# Design review: an antibody Fv against a DUF2158 domain-containing protein

Target sequence, possibly a single domain of the protein: MTQASPKAQSAQIVGKVEYREGDGANLVIRPGAVKVQTGLNDVTLSWEDEGTRGSTAIPLNDFKRFVAEGKIKLAA

Starting Fv: VH: QVQLVQSGAEVKKPGSSVKVSCKASGGNFRTRDLNWVRQAPGQGLEWMGGIFPFDDDTNYAQKFQGRVTITADKSTSTAYMELSSLRSEDTAVYYCARIADGFLSNNGEGGVWGQGTTVTVSS VL: QSVLTQPPSASGTPGQRVTISCSGSSSNIGAGGVNWYQQLPGTAPKLLIYDNNKRPSGVPDRFSGSKSGTSASLAISGLQSEDEADYYCAAWDRSIKEIVFGGGIKLTVL

The predicted pose of the binder on its target:
Amino acid sequence: MTQASPKAQSAQIVGKVEYREGDGANLVIRPGAVKVQTGLNDVTLSWEDEGTRGSTAIPLNDFKRFVAEGKIKLAA
Amino acid sequence: QVQLVQSGAEVKKPGSSVKVSCKASGGNFRTRDLNWVRQAPGQGLEWMGGIFPFDDDTNYAQKFQGRVTITADKSTSTAYMELSSLRSEDTAVYYCARIADGFLSNNGEGGVWGQGTTVTVSS
Amino acid sequence: QSVLTQPPSASGTPGQRVTISCSGSSSNIGAGGVNWYQQLPGTAPKLLIYDNNKRPSGVPDRFSGSKSGTSASLAISGLQSEDEADYYCAAWDRSIKEIVFGGGIKLTVL
Repeated sequence: MTQASPKAQSAQIVGKVEYREGDGANLVIRPGAVKVQTGLNDVTLSWEDEGTRGSTAIPLNDFKRFVAEGKIKLAA
Repeated sequence: QVQLVQSGAEVKKPGSSVKVSCKASGGNFRTRDLNWVRQAPGQGLEWMGGIFPFDDDTNYAQKFQGRVTITADKSTSTAYMELSSLRSEDTAVYYCARIADGFLSNNGEGGVWGQGTTVTVSS
Repeated sequence: QSVLTQPPSASGTPGQRVTISCSGSSSNIGAGGVNWYQQLPGTAPKLLIYDNNKRPSGVPDRFSGSKSGTSASLAISGLQSEDEADYYCAAWDRSIKEIVFGGGIKLTVL
């Protein structure tokens, strides 16, 4: 299975990243470090923050927009 | 809305093991840490460890390292905590819990606890 | 023996304001967010405050949290009889890499 970590990339949330997950209010991600894993139609963002780990997926086009707007900075 | 439902009470002899289950409903099982916290009679809360079901990564409190094993079954949205080499001081209520943080704006909504599982260790 | 220090008890009268304290260190409270839990007798803990001062949905705004340096406080205004419970602070400790709790404080409403 080729789904895993070699394609994960470090990034920084530096601007306001707001997205909709499911049938609720928009969610805001706190600025900070994330790992990014790109799939066919979505991007998985994962974090470890103060001993708590989590992940979320956002649409690929939303991710590209956040990068283009400078709200997400990818590592070199 | 996340709900955590735990397995029933257990009575165990010293030297044996116990395995407590914690079934999540309401989504997000794979994408959030699940933690185990215990409370001995009349005592405070004590973190034992946790698991990130997304990649099965575990963290254990040093006090329990080597005696505790935490696992997750993503197909049933159920986590398990197994504590081995039981002693009388392991008598406690064992909770599974989602620990809230500020990383996502709604993580406080997911900061829920199971109802607790009483484990009694006696001869 | 808890990593975070709380007084063992506190009391107040209905309608008054009480403040419950929690002392930690630079590796825990000084470095990150503090959570507060209420535990009614015979029940599981319930989240009151997370990330220092945030309330989850359903927690009344008479509960408020704050933090200064390595100490945190939970304030309860308009004290009610149902607030009689044990209260725990919690934080991540980056030195030992564990979630740590205070010893708990029993609040009595007189």

The site lay mainly on two stretches of the target, Leu27 to Val34 and Thr44 to Ser55, where strands offered backbone hydrogen bonds. Ile29 and Trp47 supplied nonpolar surface, Asp49 and Glu50 negative charge, and Arg30 and Arg53 positive charge.

Binder residues are marked HC (heavy chain) or LC (light chain), and unmarked residues are the target's. Numbering is sequential along each chain, not by an antibody scheme. None of these binders was made or assayed; all structures and outcomes were computed.

## Round 1: HC p.Phe52Trp and HC p.Phe54Trp

In CDR-H2, HC Phe52 lay against Arg53 and Gly54, and HC Phe54 against Thr44. The mutations were expected to leave affinity about intact, and the starting design remained the template, the best so far. Neither tryptophan could be placed reliably, so tolerance of larger rings was only a tentative inference.

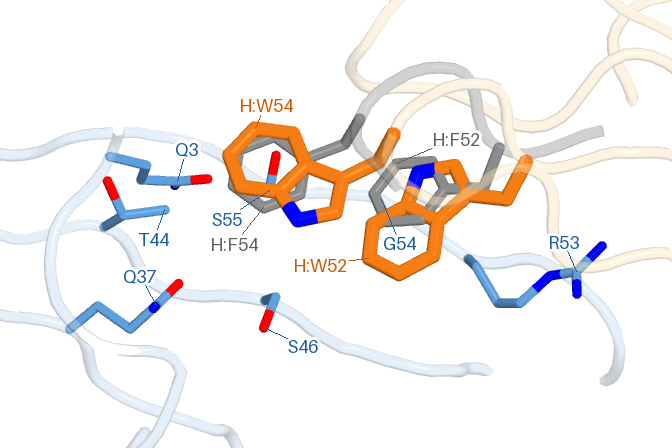
HC p.Phe52Trp and HC p.Phe54Trp near Thr44, Arg53 and Gly54, with old side chains gray, new ones orange and target residues blue. These views use one predicted model apiece and draw its polar contacts as dashes; a bond that most other predictions lack is treated as absent in the text.

## Round 2: HC p.Gly102Arg and LC p.Gly33Ser

HC Gly102 in CDR-H3 grazed Arg30, while LC Gly33 in CDR-L1 hydrogen-bonded to Glu50 through its backbone. Calculations indicated that the pair favored complex formation, and it entered the template.

HC Arg102 formed salt bridges with Asp49 and Glu50 and a backbone hydrogen bond to Arg30. LC Ser33 added a side-chain bond to Glu50. Complementing the acidic patch probably outweighed repulsion from Arg30, though neither mutation was tried alone.

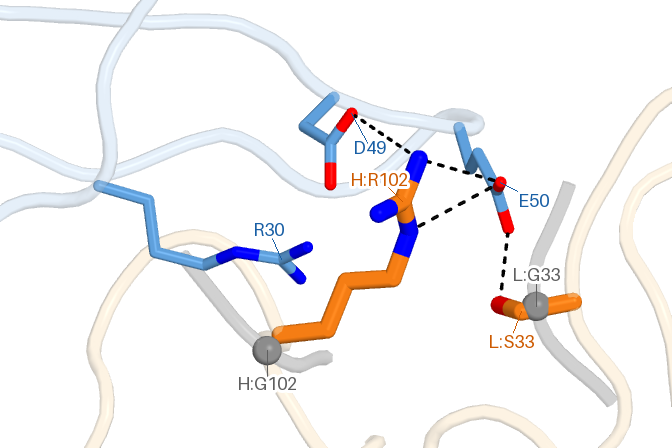
HC p.Gly102Arg and LC p.Gly33Ser with Arg30, Asp49 and Glu50.

## Round 3: HC p.Thr58Leu and LC p.Trp92Gln

HC Thr58 in CDR-H2 scarcely reached Arg53, whereas LC Trp92 in CDR-L3 covered Glu50 and Gly51. So mutated, the Fv was predicted to bind far less readily. Its pose was uncertain, but losing a broad ring against this target loop was a plausible cause.

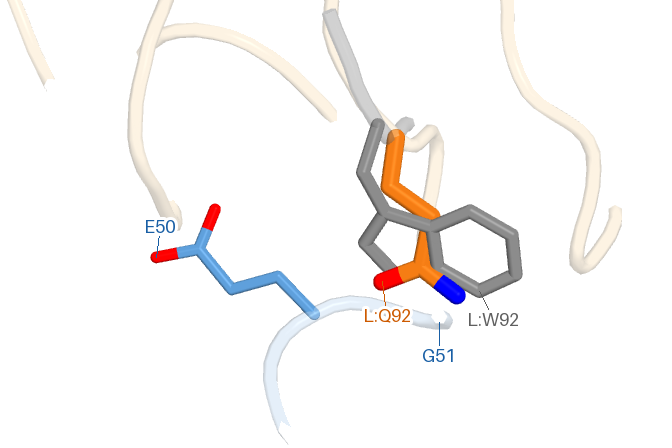
LC p.Trp92Gln beside Glu50 and Gly51.

## Round 4: HC p.Phe52Asp and HC p.Asn106Thr

HC Phe52 rested on Arg53 and Gly54, and HC Asn106 in CDR-H3 on Leu27. In this variant, the modelled interaction was greatly weakened. No dependable geometry emerged; a carboxylate may have been a poor substitute for aromatic packing, even beside an arginine.

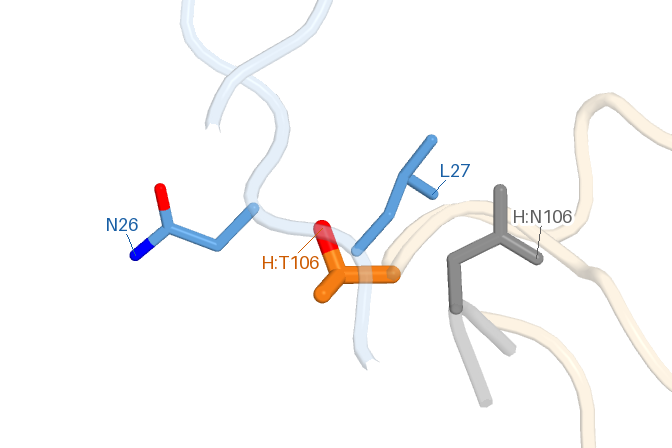
HC p.Asn106Thr near Asn26 and Leu27, overlaid on the template's pose.

## Round 5: HC p.Phe52Gln and HC p.Thr58Asp

Both original residues met Arg53, HC Phe52 closely and HC Thr58 marginally. In the predictions, the mutations appeared to compromise binding. The new contacts were unresolved, although removal of the ring was again a possible reason.

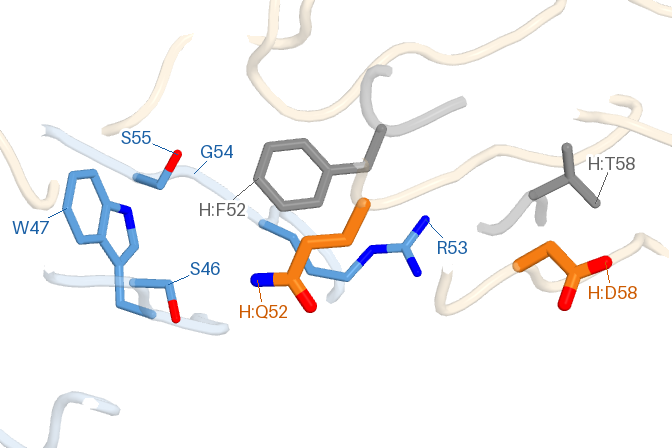
HC p.Phe52Gln and HC p.Thr58Asp near Arg53, Gly54 and Ser55.

## Round 6: HC p.Asp33Gln and HC p.Phe103Val

HC Asp33 in CDR-H1 held Arg53 by a salt bridge and hydrogen bonds. HC Phe103 in CDR-H3 contacted Ile29, Gly32, Val34 and Trp47, and paired with the Arg30 backbone. The mutations were expected to raise affinity greatly, and both were carried forward.

HC Gln33 bonded to the backbones of Gly51 and Arg53, while HC Asp55 took up a salt bridge to Arg53. HC Val103 kept the backbone pairing and packed against Trp47 and Asp49. Glutamine's longer reach or an easier fit for CDR-H3 could have contributed.

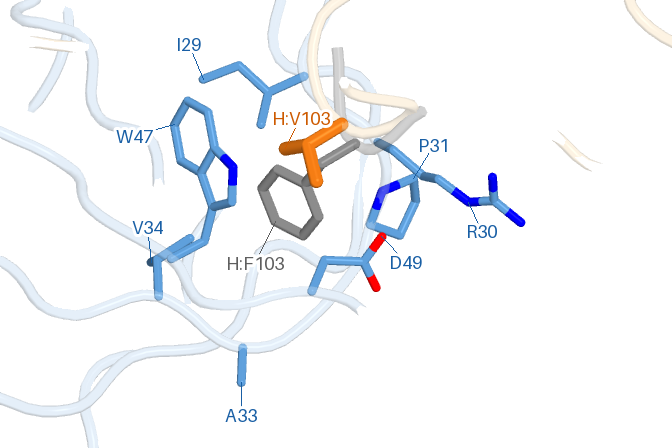
HC p.Phe103Val among Ile29, Arg30, Val34, Trp47 and Asp49.

## Round 7: LC p.Ser33Val and LC p.Lys54Asp

LC Ser33 hydrogen-bonded to Glu50, and LC Lys54 in CDR-L2 sat near the similarly charged Arg30. Calculations indicated that the pair was roughly neutral toward complex formation, so the template stood.

LC Val33 kept the backbone bond to Glu50 and traded the hydroxyl bond for packing. LC Asp54 made no lasting contact. Relief of repulsion may have offset the lost bond.

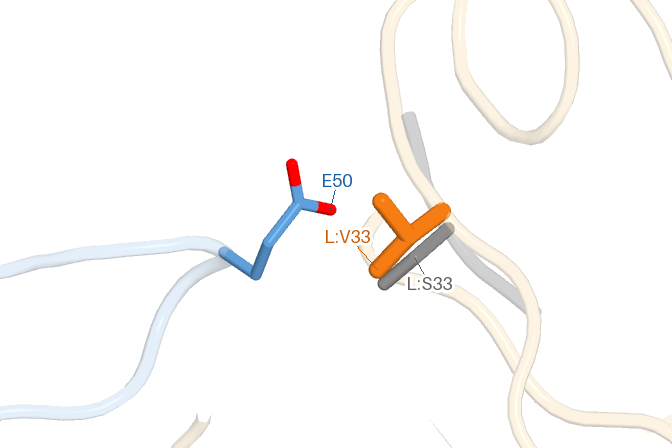
LC p.Ser33Val next to Glu50.

## Round 8: HC p.Thr31Ser and HC p.Arg102Tyr

HC Thr31 in CDR-H1 leaned on Ser55 and paired with its backbone; HC Arg102 bridged to Asp49 and Glu50. With these mutations, the Fv was predicted to bind less readily.

HC Ser31 retained only the backbone bond, and HC Tyr102 touched Arg30 and Glu50 without salt bridges. The missing charge, the missing methyl group or both probably mattered.

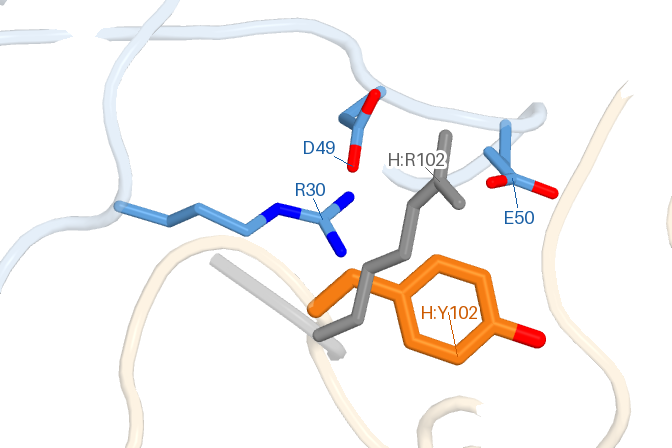
HC p.Arg102Tyr with Arg30, Asp49 and Glu50.

## Round 9: HC p.Asp101Tyr and HC p.Arg102Gln

In CDR-H3, HC Asp101 hydrogen-bonded to Trp47, while HC Arg102 engaged the acidic patch. The variant's computed interaction was much weakened.

HC Tyr101 only brushed Asp49 and Thr52, and HC Gln102 touched Arg30 alone. A backbone bond to Val28 moved from HC Ser105 to HC Leu104, suggesting that the loop shifted without its polar anchors.

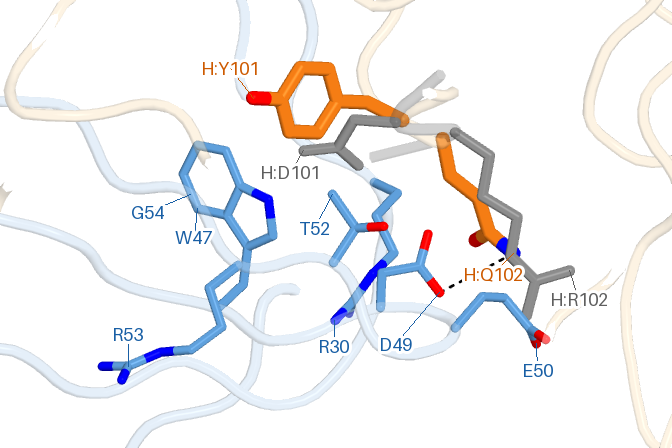
HC p.Asp101Tyr and HC p.Arg102Gln near Arg30, Trp47, Asp49 and Glu50.

## Round 10: HC p.Arg32Phe and HC p.Leu104Val

HC Arg32 in CDR-H1 bonded to the Ser55 backbone, and HC Leu104 nestled against Ile29 and Trp47. As modelled, the mutations appeared to compromise binding severely. No trustworthy pose resulted, but a phenyl ring could not supply that bond, and valine may have fallen short of the nonpolar patch.

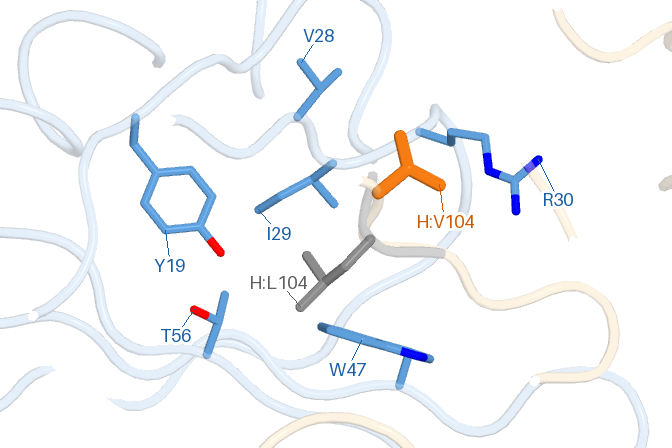
HC p.Leu104Val near Tyr19, Ile29 and Trp47.

## Round 11: HC p.Asp101Leu and HC p.Ser105Ala

HC Asp101 bonded to Trp47, and HC Ser105 held the Val28 backbone through both its main chain and its hydroxyl. The mutations were expected to lower affinity.

HC Leu101 touched Glu50 instead, HC Ala105 had no stable contact, and HC Val103 lost its bond to Arg30. Removing the polar groups probably loosened CDR-H3 from the strand.

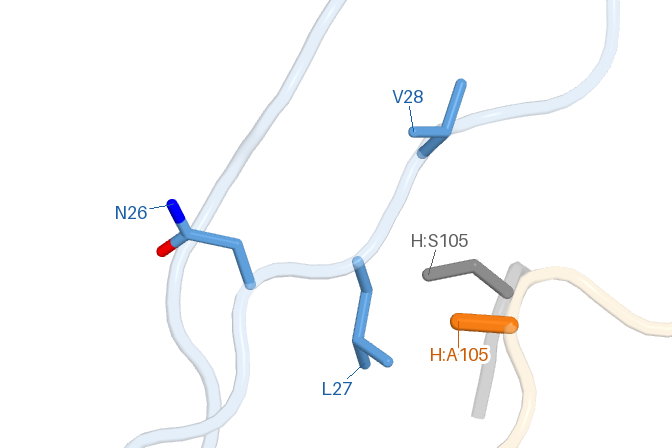
HC p.Ser105Ala alongside Asn26, Leu27 and Val28.

## Round 12: HC p.Arg32Asp and HC p.Asp101Ile

HC Arg32 and HC Asp101 bonded to the Ser55 backbone and Trp47, respectively. Calculations indicated that replacing them strongly disfavored complex formation. The variant could not be positioned with confidence, so loss of those bonds remained a conjectural explanation.

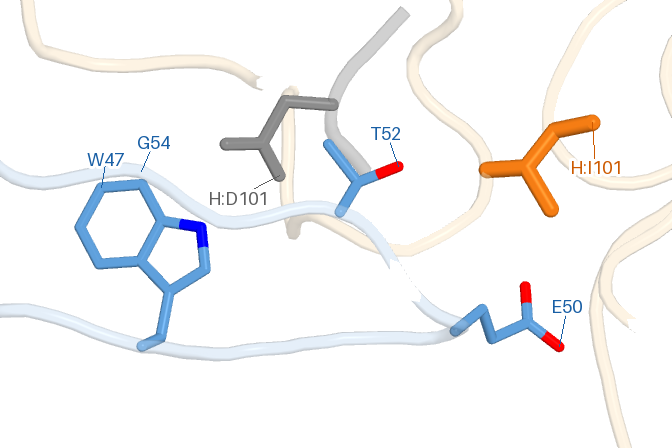
HC p.Asp101Ile near Trp47, Glu50 and Thr52, overlaid on the template's pose.

## Round 13: HC p.Val103Leu and LC p.Gly32Asn

HC Val103 paired with the Arg30 backbone and touched Trp47 and Asp49; LC Gly32 in CDR-L1 skimmed Glu50. The mutated Fv was predicted to bind less readily.

LC Asn32 packed against Glu50. HC Leu103 lost the backbone bond and occupied Ile29 and Trp47, which HC Leu104 no longer touched. The neighboring leucines may have competed for one patch.

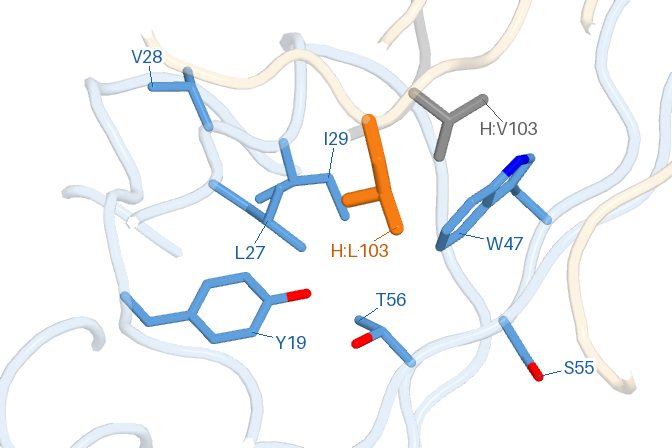
HC p.Val103Leu near Ile29 and Trp47, with the template overlaid on the new pose.

## Round 14: HC p.Ser105Thr and LC p.Asp51Trp

HC Ser105 gripped Val28, and LC Asp51 in CDR-L2 formed a salt bridge with Arg30. In this variant, the predicted interaction was weakened.

HC Thr105 kept only the main-chain bond, while LC Trp51 lay against Arg30 without countering its charge. Either lost polar contact could have been responsible.

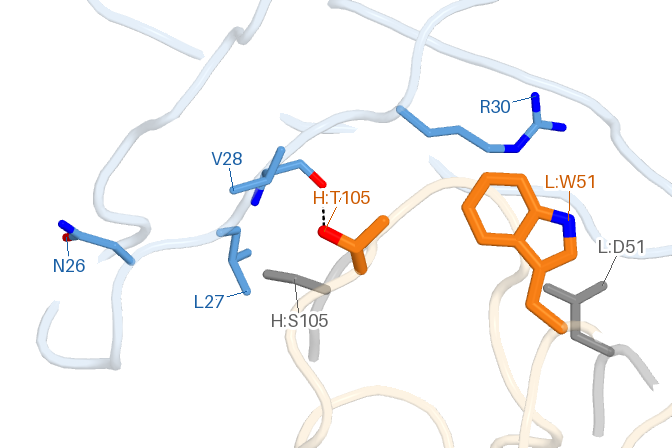
HC p.Ser105Thr and LC p.Asp51Trp with Val28 and Arg30.

## Round 15: HC p.Gln33Glu and HC p.Val103Ser

HC Gln33 bonded to the Gly51 and Arg53 backbones, and HC Val103 to that of Arg30. In the calculations, the pair appeared to compromise binding badly.

HC Glu33 gained a salt bridge to Arg53 as HC Asp55 lost its own, and the Gly51 bond vanished, presumably for want of an amide donor. HC Ser103 retained only Trp47 packing, which may have compounded the loss.

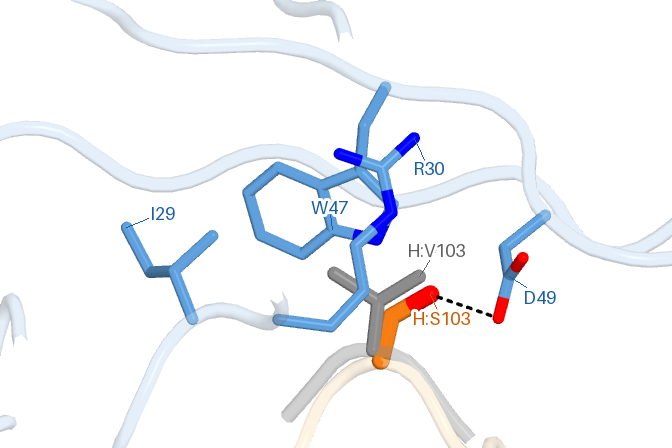
HC p.Val103Ser among Ile29, Arg30, Trp47 and Asp49.

## Round 16: HC p.Gly50Asp and HC p.Val103Arg

HC Gly50 in CDR-H2 had no persistent contact, and HC Val103 sat against Trp47 and Asp49. The mutations were expected to raise affinity, and both joined the template.

HC Asp50 replaced HC Asp55 in bridging to Arg53. HC Arg103 preserved valine's contacts and added hydrogen bonds to the backbones of Arg30, Gly32 and Ala33. A long side chain tipped with donors seemed to suit this spot, though the new aspartate may have shared the credit.

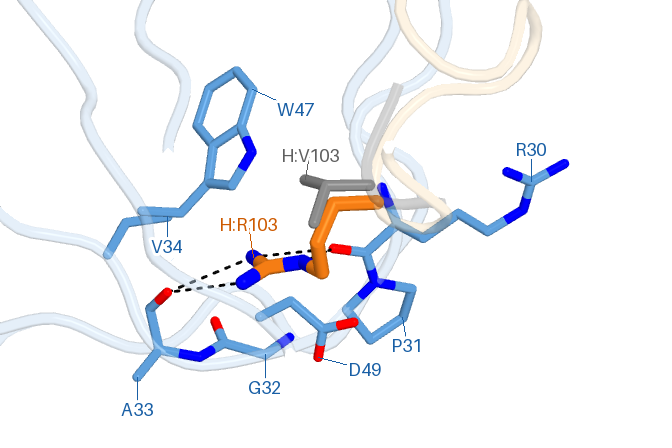
HC p.Val103Arg with Arg30, Gly32, Ala33, Trp47 and Asp49.

## Round 17: HC p.Arg103Thr and HC p.Ser105Asn

Both original side chains bonded to target backbone, HC Arg103 at Arg30, Gly32 and Ala33, and HC Ser105 at Val28. Calculations indicated that the mutations disfavored complex formation.

HC Thr103 and HC Asn105 kept their main-chain pairing but lost the side-chain bonds. Polarity apparently did not suffice without suitable reach and geometry.

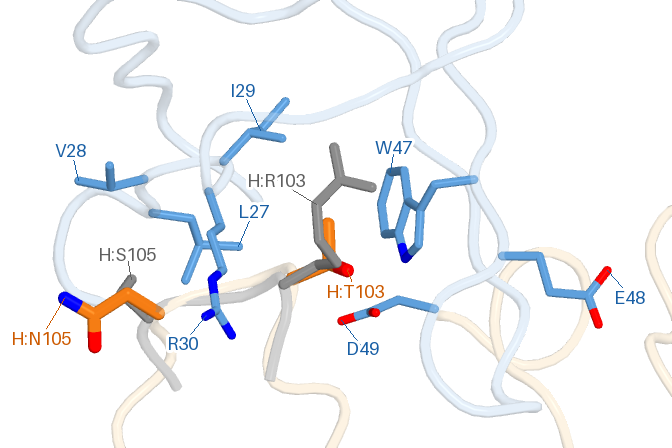
HC p.Arg103Thr and HC p.Ser105Asn near Val28, Arg30 and Trp47.

## Round 18: HC p.Phe52Leu and LC p.Gly32His

HC Phe52 spanned Arg53 and Gly54, while LC Gly32 hardly met Glu50. With both replaced, the Fv was predicted to bind less readily.

HC Leu52 touched only Arg53, LC His32 rested on Glu50, and HC Asn28 lost a hydrogen bond to Glu21. A flat ring at HC 52 probably covered the exposed glycine better than a branched chain did.

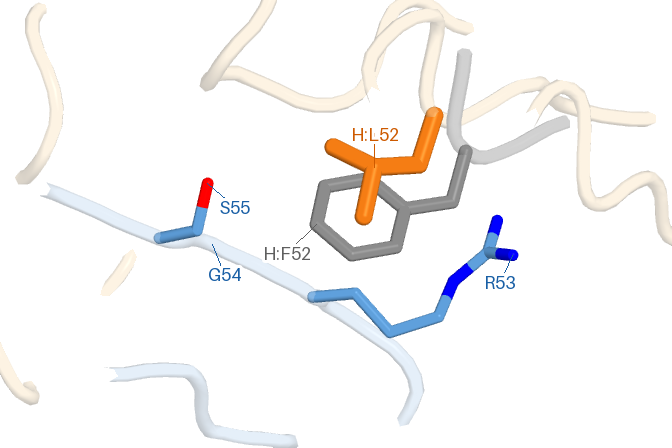
HC p.Phe52Leu beside Arg53, Gly54 and Ser55.

## The final template

The best design came from round 16: VH: QVQLVQSGAEVKKPGSSVKVSCKASGGNFRTRQLNWVRQAPGQGLEWMGDIFPFDDDTNYAQKFQGRVTITADKSTSTAYMELSSLRSEDTAVYYCARIADRRLSNNGEGGVWGQGTTVTVSS VL: QSVLTQPPSASGTPGQRVTISCSGSSSNIGAGSVNWYQQLPGTAPKLLIYDNNKRPSGVPDRFSGSKSGTSASLAISGLQSEDEADYYCAAWDRSIKEIVFGGGIKLTVL

It carried HC p.Asp33Gln, HC p.Gly50Asp, HC p.Gly102Arg, HC p.Phe103Arg (by way of valine) and LC p.Gly33Ser. Its predicted binding was far better than the starting Fv's, and its interface was modelled with confidence.

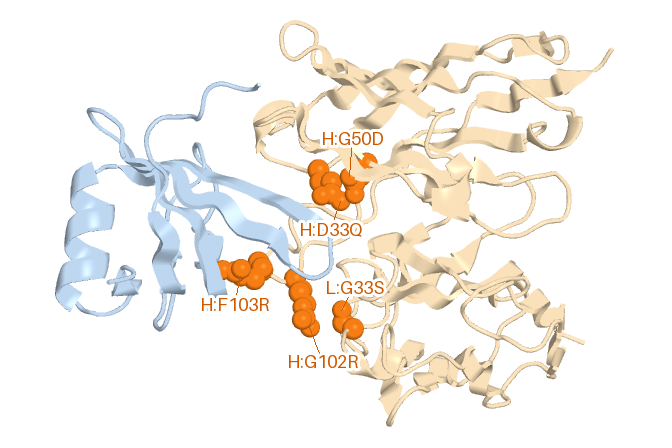
The final complex, with the target pale blue, the binder pale orange and side chains differing from the start as orange spheres.

## What the predictions favored

Because mutations came in pairs, single-position preferences were inferred. The predictions favored complementary charge: HC Arg102 against Asp49 and Glu50, supported by LC Ser33, and HC Asp50 and HC Asp57 around Arg53. They also favored side chains able to donate hydrogen bonds to target backbone, namely HC Arg32, HC Gln33, HC Arg103 and the small HC Ser105. Trp47 was best served by a hydrogen bond from HC Asp101 and packing from HC Leu104, while aromatic rings at HC 52 and LC 92 covered Gly54 and Gly51.

The predictions argued against removing those rings, neutralizing HC 102, making HC 101 hydrophobic or HC 33 acidic, enlarging LC Gly32, and disturbing the backbone pairing of CDR-H3 with Val28 and Arg30.